Researcher: A phenylalanine near the start of the target chain offers an aromatic ring at the binding site. The target is a CutC family protein from unclassified Flavobacteriaceae, possibly one domain of it.

Its sequence: MKIFFLIIEICCTSKPSLYNAINGGASRLELCENLLEDGLTPSPKFLEYVLNYSSIPVHVLIRPRRGNFVYTVEEKQTILTQIEMVKLSGAQGIVIGALNDDHSLPLDLLKKWVEMAQPLDLTFHRAFDNVVQPRKSLKKIMDLGFDRVLTSGQQLMATKGLALLVELLNIAKDELVIMPGGMINDQNCEVFFKEGFKEIHLSGRGLDKTTNGEPISDLKIIQKVVALGSKFD

The starting minibinder, 85 residues long: MSRERRRRFAEAYLAHFEAFLVRGLAEIERFRRAVEADDDDGDPDAEYGPDGLPTLREKFRRQVRAFMIRYAEFQAKIDRYRRRD

A model of the two together, with the target as the first chain:
């Protein structure tokens, strides 16, 4: 008998969100900091705290600054340092990505990152939503040895990108996980389960905020998404 | 995957897989002991208690599920590398 597991990954940026994600039944965390800048590489101190607290796998975002994914020589060096920091931390995975100026994939750079990230799980992040020729680019990402792509189907909202998401799912089959992300919540998540996606990604943000004004992942929203997903387990 | 790449892959994953097994089984055992020590005769299938937080038995089930998910990921990655040869 095959065991089917639907993965609810929560983007976690703070201690309150960490507590709510775990108590809400999240399957995995994507850890980052500074949600107001759309998430950056967490500090070593915060990463250590989360790894000591979390009973579920932790994948760490590697994103050294706000803005696009076209990195300078200095920024590429920062990324290498951050990959090494995450590998030494005991985290289970890395979330990373980059583009060339023309939005093609920087294959030599990505090959280097895949080699450096071993043996950790490797997710190509939402830079994919700006890549040229997404179907061909997916095949290149698969050949490089990535395990997962986080994508909204090149739309602001994953629900609006569903057609492309389904095409990507059919291309990837069992070779690489297509994980929808982008404004997924308790009111729209079920469509992804029905289409056969095995993993989804969301922040689950509610009305509460940290002292810095960052939205906090909401316990009830997370519980609802997990409950809806369990119907498809 | 070439014979040399398969060997390098296996070597890179040995310690990683062993660490996962040791840590994961210890966490499962820790939760299992906590459930056994808890003499609660409530609904064993309840996901949440009166406070809206997961029951101890649900925490145990989630720990087992997380372990099984990660184990399946290791198996899938090994299988993908073997097919690419």
């Amino acid at each position: 008998m095959k065991i089917f597991f639907l993965i609810i990954e929560i983007c976690c940026t703070s201690k309150p969100s960490l507590y709510n994600a775990i108590n809400g039944g999240a399957s995995r965390l994507e850890l980052c900091e500074n949600l107001l800048e759309d998430g950056l590489t967490p500090s070593p101190k915060f990463l250590e705290y989360v790894l000591n607290y979390s009973s579920i796998p932790v994948h760490v975002l590697i994103r050294p600054r706000r803005g696009n994914f076209v990195y300078t020589v200095e920024e590429k060096q920062t990324i290498l340092t951050q990959i090494e920091m995450v590998k030494l931390s005991g985290a289970q995975g890395i979330v990373i990505g980059a583009l060339n100026d023309d939005h093609s994939l920087p294959l030599d750079l990505l090959k280097k990152w895949v080699e450096m990230a071993q043996p950790l799980d490797l997710t190509f992040h939402r830079a994919f939503d700006n890549v040229v020729q997404p179907r061909k680019s997916l095949k290149k990402i698969m050949d490089l040895g990535f395990d997962r792509v986080l994508t909204s189907g090149q739309q602001l909202m994953a629900t609006k990108g569903l057609a492309l998401l389904v095409e990507l799912l059919n291309i990837a089959k069992d070779e690489l996980v297509i994980m929808p992300g982008g404004m997924i919540n308790d009111q729209n998540c079920e469509v992804f389960f029905k289409e056969g996606f095995k993993e989804i990604h969301l922040s689950g943000r509610g009305l509460d905020k940290t002292t810095n004004g960052e939205p906090i992942s909401d316990l009830k929203i997370i519980q609802k998404v997990v409950a809806l997903g369990s119907k498809f387990d | 995957m070439s014979r040399e790449r398969r060997r390098r892959f296996a070597e890179a994953y040995l310690a990683h897989f062993e660490a996962f097994l040791v840590r994961g089984l210890a966490e499962i055992e820790r939760f299992r002991r906590a459930v056994e020590a808890d003499d609660d005769d409530g609904d064993p299938d309840a996901e949440y208690g009166p406070d809206g937080l997961p029951t101890l038995r649900e925490k145990f089930r989630r720990q087992v599920r997380a372990f099984m998910i990660r184990y399946a990921e290791f198996q899938a990655k090994i299988d993908r590398y073997r097919r690419r040869d």

How do they meet?

Modeller: Every structure and outcome here is computed, with nothing measured experimentally. The binder's second helix runs past that ring, target Phe5, and reaches the acidic Asp121, Asp147 and Glu175. Its first helix touches target Pro119, and a loop rests against target Asn23 and Gln223. Each trial edits the current lead, initially this design.

Researcher: The first trial puts valine in place of Pro54, which packs against target Asn23, and leucine in place of Gln63, which hydrogen-bonds to the backbone of target Ser55. How do you rate the pair?

Modeller: Very harmful, most likely, and the model cannot place the variant reliably. Losing proline's rigidity or glutamine's hydrogen bond could be responsible.

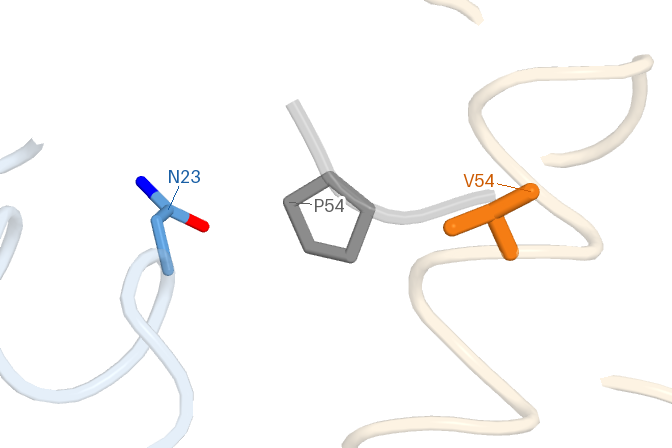
Valine in place of Pro54 near target Asn23, overlaid on the earlier pose, with the old side chain gray, the new one orange and target residues blue. In every panel, a dashed line is a polar contact in that particular model; the description keeps to bonds found in a majority of the models.

Researcher: Take proline in place of Asp39 and tyrosine in place of Phe60, neither of which has a lasting target contact. Does binding improve?

Modeller: Yes, by prediction, and this becomes the current lead. Neither new residue engages the target, but binder Met1 gains a backbone hydrogen bond to target Asp143, and binder Arg5 gains contacts with target Lys111 and Leu144. Binder Tyr13 leaves target Pro119. The benefit seems indirect, perhaps through a stiffer loop or altered internal packing.

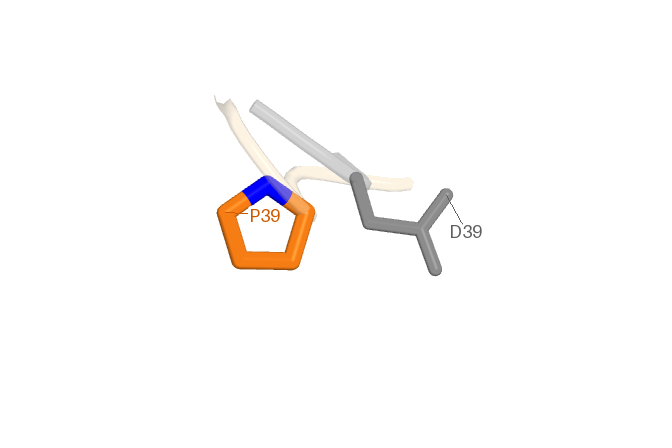
Proline in place of Asp39, with the old binder overlaid on the new pose and no target residue near enough to draw.

Researcher: Summarise the effect of glutamine in place of Met68, which lies against target Phe5, with phenylalanine in place of Tyr81, which grazes target Gln118.

Modeller: Reduced predicted binding. Gln68 still meets Phe5, Phe81 makes no stable contact, and those new Met1 and Arg5 contacts disappear. A polar amide may suit the aromatic ring less than methionine does, though either edit could be the cause.

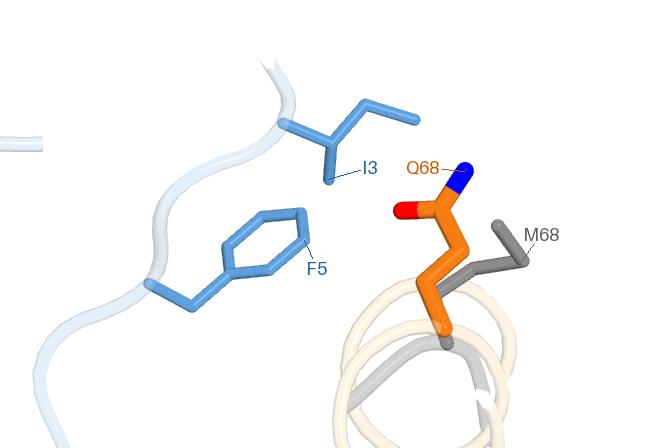
Glutamine in place of Met68, near target Ile3 and Phe5.

Researcher: Binder Arg5 packs against target Lys111, forms a salt bridge with Glu115 and hydrogen-bonds to the Leu144 backbone. Binder Ile69 covers target Phe5 and Ile7. Rate isoleucine in place of Arg5 with alanine in place of Ile69.

Modeller: Harmful, the prediction says. Ile5 loses hold of the target, binder Arg8 loses its own bridge to Glu115, and Ala69 reaches only Phe5. Both the lost polar bonds and the thinner hydrophobic cover plausibly contribute.

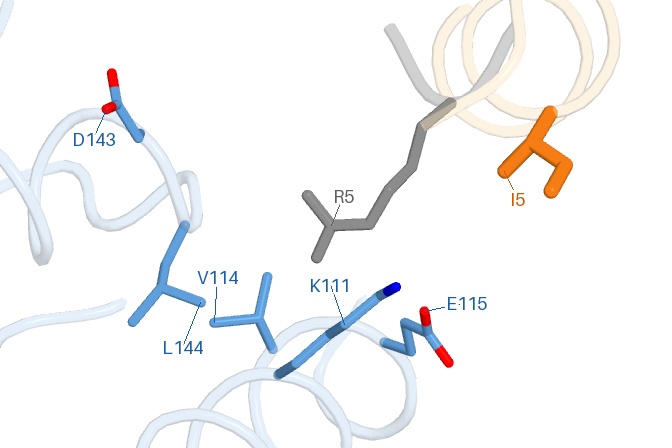
Isoleucine in place of Arg5, with target Lys111, Glu115 and Leu144.

Researcher: Lys77 packs against target Asp147 and pairs with its charge. Does arginine in place of Lys77 improve binding?

Modeller: No, modelled binding is worse. Arginine keeps Asp147, adds a salt bridge to target Asp121 and hydrogen-bonds to target Gln118. These contacts don't explain the decline, and they show that more bonds need not mean a better design.

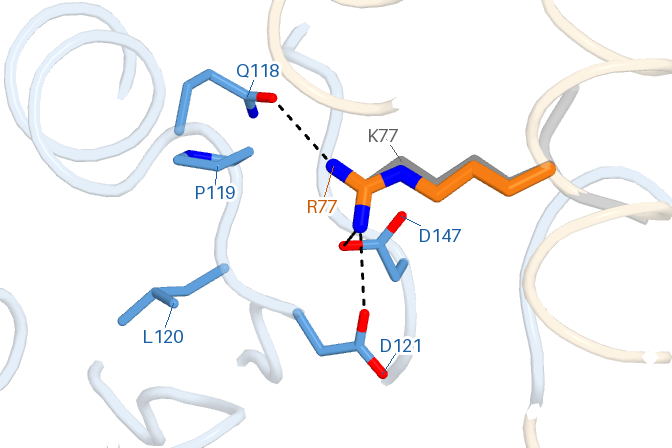
Arginine in place of Lys77, among target Gln118, Asp121 and Asp147.

Researcher: Arg7, in the binder's first helix, has no persistent target contact. What follows from glutamate in place of Arg7?

Modeller: Enhanced predicted binding, so it joins the current lead. Glu7 also stays clear of the target, while binder Lys77 gains a bridge to target Asp121. Glutamate may steady this arginine-rich stretch of helix by easing charge repulsion.

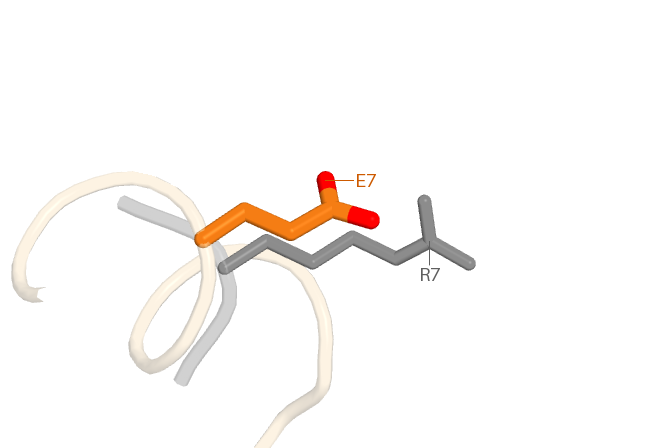
Glutamate in place of Arg7, with no target residue close enough to show.

Researcher: His16 rests on target Pro119. How do you rate tyrosine in place of His16?

Modeller: Strongly harmful in the model. Tyrosine keeps Pro119, adds target Leu120 and hydrogen-bonds to the backbone of target Gln92, but binder Met1 and Arg5 lose contacts. The larger ring may disturb how the first helix sits.

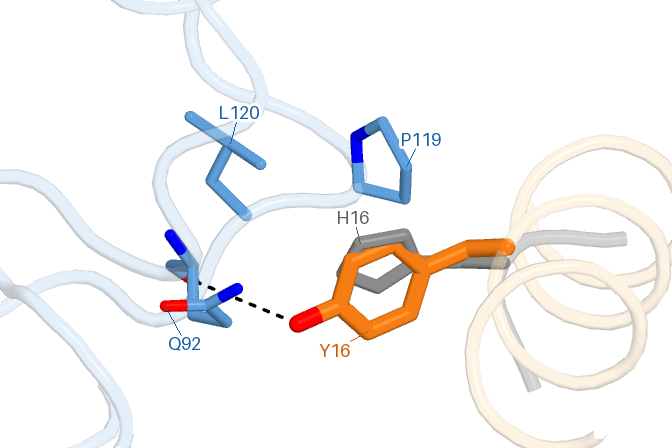
Tyrosine in place of His16, beside target Gln92, Pro119 and Leu120.

Researcher: Gln63 now only brushes target Ser55, while Lys77 bridges target Asp121 and Asp147. Does histidine in place of Gln63, with isoleucine in place of Lys77, improve binding?

Modeller: No, predicted binding is far worse, with no dependable placement. Isoleucine cannot pair with either aspartate, which is a plausible cause, although the histidine may contribute.

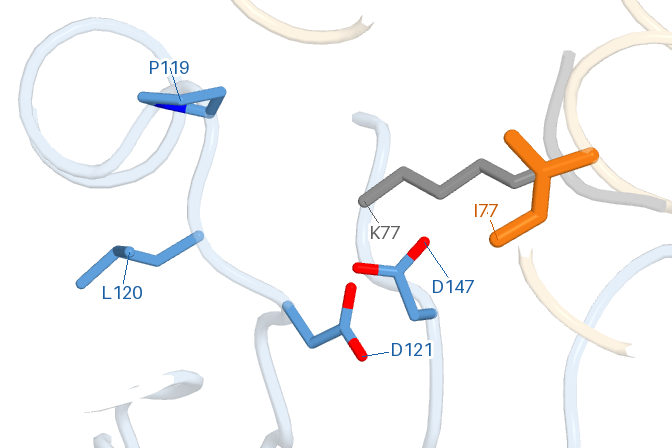
Isoleucine in place of Lys77, overlaid on the earlier pose near target Asp121 and Asp147.

Researcher: Arg65 bridges to target Asp233. Arg80 bridges to target Asp147, lies against Glu175 and bonds to its backbone. Summarise histidine in place of Arg65 with glycine in place of Arg80.

Modeller: Greatly reduced computed binding. His65 leans on target Phe5 without the bridge, Gly80 loses contact, and binder Lys77 and Arg83 each lose a salt bridge. Removing two positive charges facing acidic residues probably costs much, and glycine may also loosen the helix.

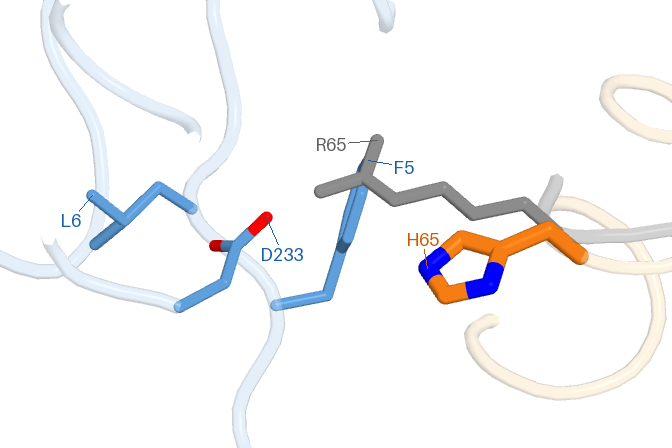
Histidine in place of Arg65, with target Phe5, Leu6 and Asp233.

Researcher: Phe9 lies against target Val114, Glu115 and Gln118. Rate tyrosine in place of Phe9.

Modeller: Neutral, most likely, so the current lead stands. The ring keeps its packing and the hydroxyl bonds to Glu115, but binder Arg5 loses its bridge there. One interaction apparently replaces another.

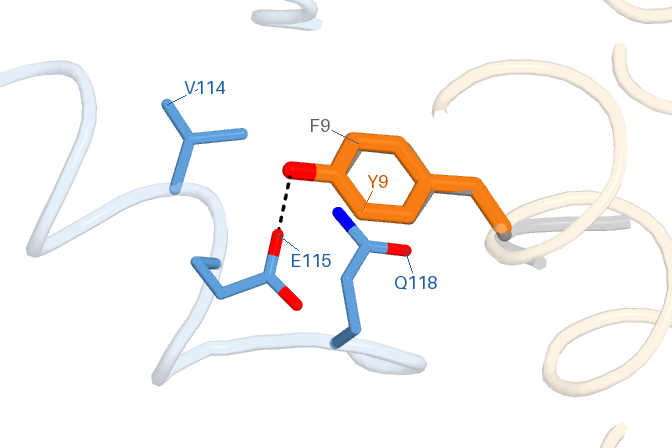
Tyrosine in place of Phe9, against target Val114, Glu115 and Gln118.

Researcher: Take tyrosine in place of His16 again, at target Pro119, with histidine in place of Arg83, which bridges target Asp174 and Glu175. Does binding improve?

Modeller: No, it is predicted to be much worse. Tyr16 meets target Pro119 and Leu120, while His83 holds neither acid. Binder Glu73 gains bridges to target Arg28 and Arg148 without rescuing the design. Since the tyrosine alone already fares badly, the cost of losing Arg83 is unclear.

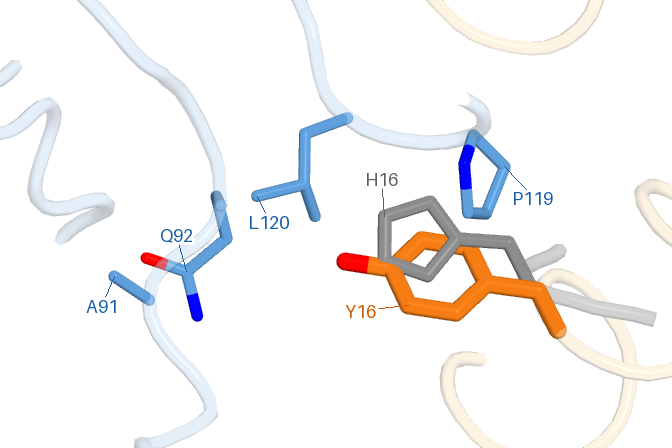
Tyrosine in place of His16, near target Ala91, Gln92, Pro119 and Leu120.

Researcher: Arg8 pairs with target Glu115, and Arg62 bonds to the backbone of target Asn23 and packs against Gly25. Summarise asparagine in place of Arg8 with histidine in place of Arg62.

Modeller: Sharply reduced predicted binding, and the binder's position becomes uncertain. Both replacements are shorter and largely uncharged, so two separate anchors may fail together.

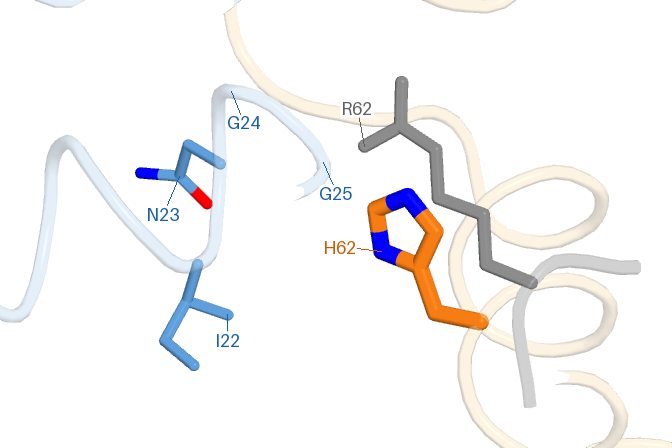
Histidine in place of Arg62, beside target Ile22, Asn23, Gly24 and Gly25.

Researcher: The backbone of Gly52 bonds to target Gln223, and Lys77 bridges target Asp121 and Asp147. Rate threonine in place of each.

Modeller: Very harmful, by prediction, and the binder docks differently. Thr52 loses contact, while Thr77 sits against target Pro119. The loop may need glycine's flexibility, or the aspartates their lysine, and this trial cannot separate the two.

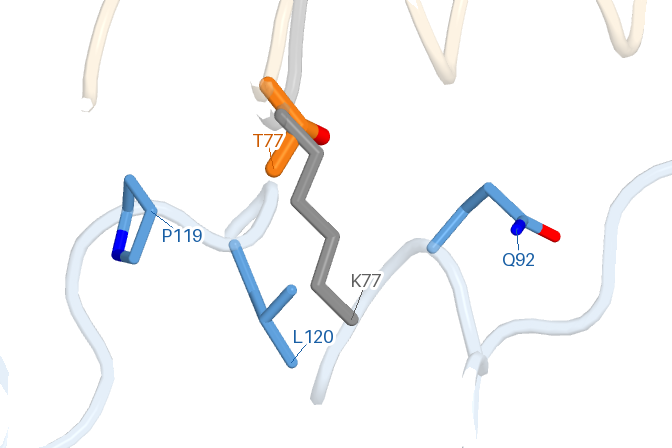
Threonine in place of Lys77 near target Gln92, Pro119 and Leu120, with the old binder overlaid on the new pose.

Researcher: Ala66 has no regular target contact, and Tyr81 skims target Gln118. Does threonine in place of Ala66, with leucine in place of Tyr81, improve binding?

Modeller: Yes, in the model, and both enter the current lead. Thr66 packs against target Pro57, while Leu81 stays off the target. Binder Arg62 adds a bond to the backbone of target Ile22, and Lys77 gives up target Asp121. Threonine may fill a gap that alanine leaves, though leucine could help indirectly.

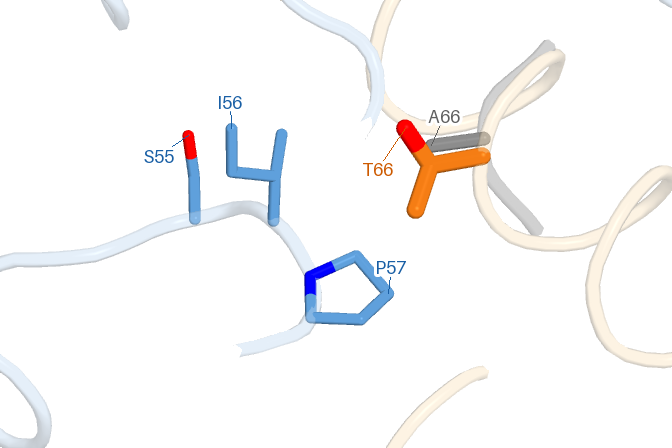
Threonine in place of Ala66, near target Ser55, Ile56 and Pro57.

Researcher: Tyr48, in the binder's loop, rests against target Gln223. Summarise valine in place of Tyr48.

Modeller: Essentially unaltered predicted binding, and the edit is not kept. Valine hardly reaches Gln223, and binder Arg62 and Arg65 lose some polar contacts. The ring therefore seems dispensable.

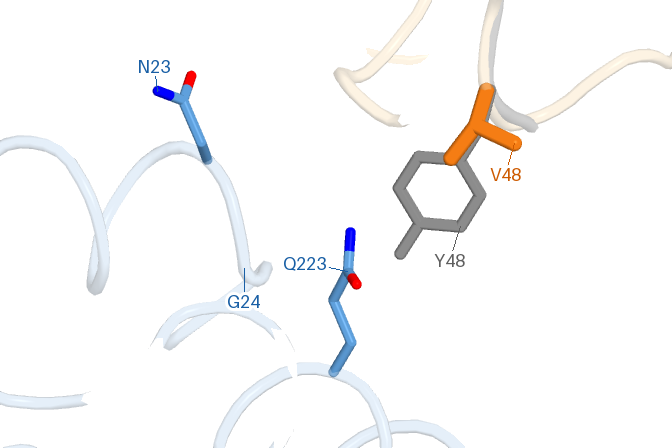
Valine in place of Tyr48, with target Asn23, Gly24 and Gln223.

Researcher: Arg5 still engages target Lys111, Glu115 and Leu144. Rate tyrosine in place of Arg5.

Modeller: Harmful, most likely. Tyrosine only packs against Glu115, while binder Met1 and Phe9 lose contacts. As with isoleucine, the salt bridge and backbone bond vanish, suggesting that they outweigh arginine's repulsion from Lys111.

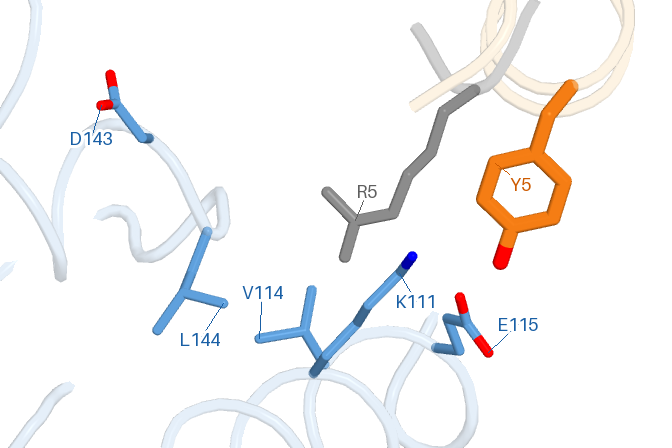
Tyrosine in place of Arg5, near target Lys111, Glu115 and Leu144.

Researcher: Which design comes out best?

Modeller: The one carrying Glu7, Pro39, Tyr60, Thr66 and Leu81. Its predicted binding is far better than the starting design's, and its interface is modelled with confidence. Of those five residues, only Thr66 steadily touches the target.

Its sequence: MSRERRERFAEAYLAHFEAFLVRGLAEIERFRRAVEADPDDGDPDAEYGPDGLPTLREKYRRQVRTFMIRYAEFQAKIDRLRRRD

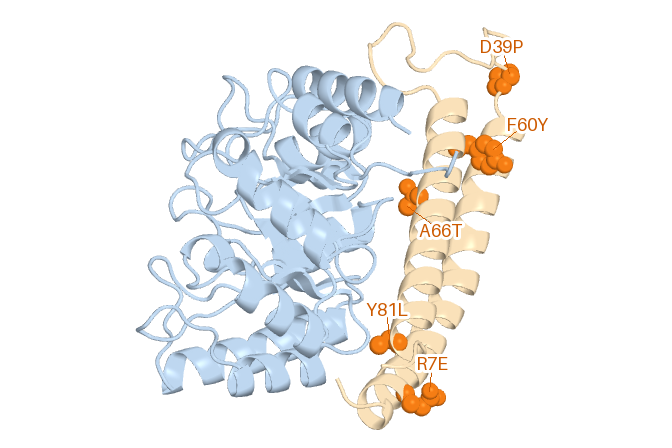
The final complex, with the target pale blue, the binder pale orange and side chains that differ from the start as orange spheres.

Researcher: What does this target want from a binder?

Modeller: The predictions favor positive side chains facing its acids: binder Arg5 and Arg8 at Glu115, Arg65 at Asp233, Lys77 and Arg80 at Asp147, and Arg83 at Asp174 and Glu175. Binder Arg62 supplies hydrogen bonds to the target backbone. Among these, only positions 5 and 77 have single-edit evidence.

They also favor hydrophobic cover of target Phe5 and Ile7, supplied by binder Ile69, and a small branched residue like Thr66 at target Pro57. On the binder, position 9 accepts phenylalanine or tyrosine, position 48 tolerates a smaller residue, and the loop is safest with Gly52 and Pro54. The predictions argue against stripping interface charges, and against enlarging His16 to tyrosine or Lys77 to arginine, even though both add contacts.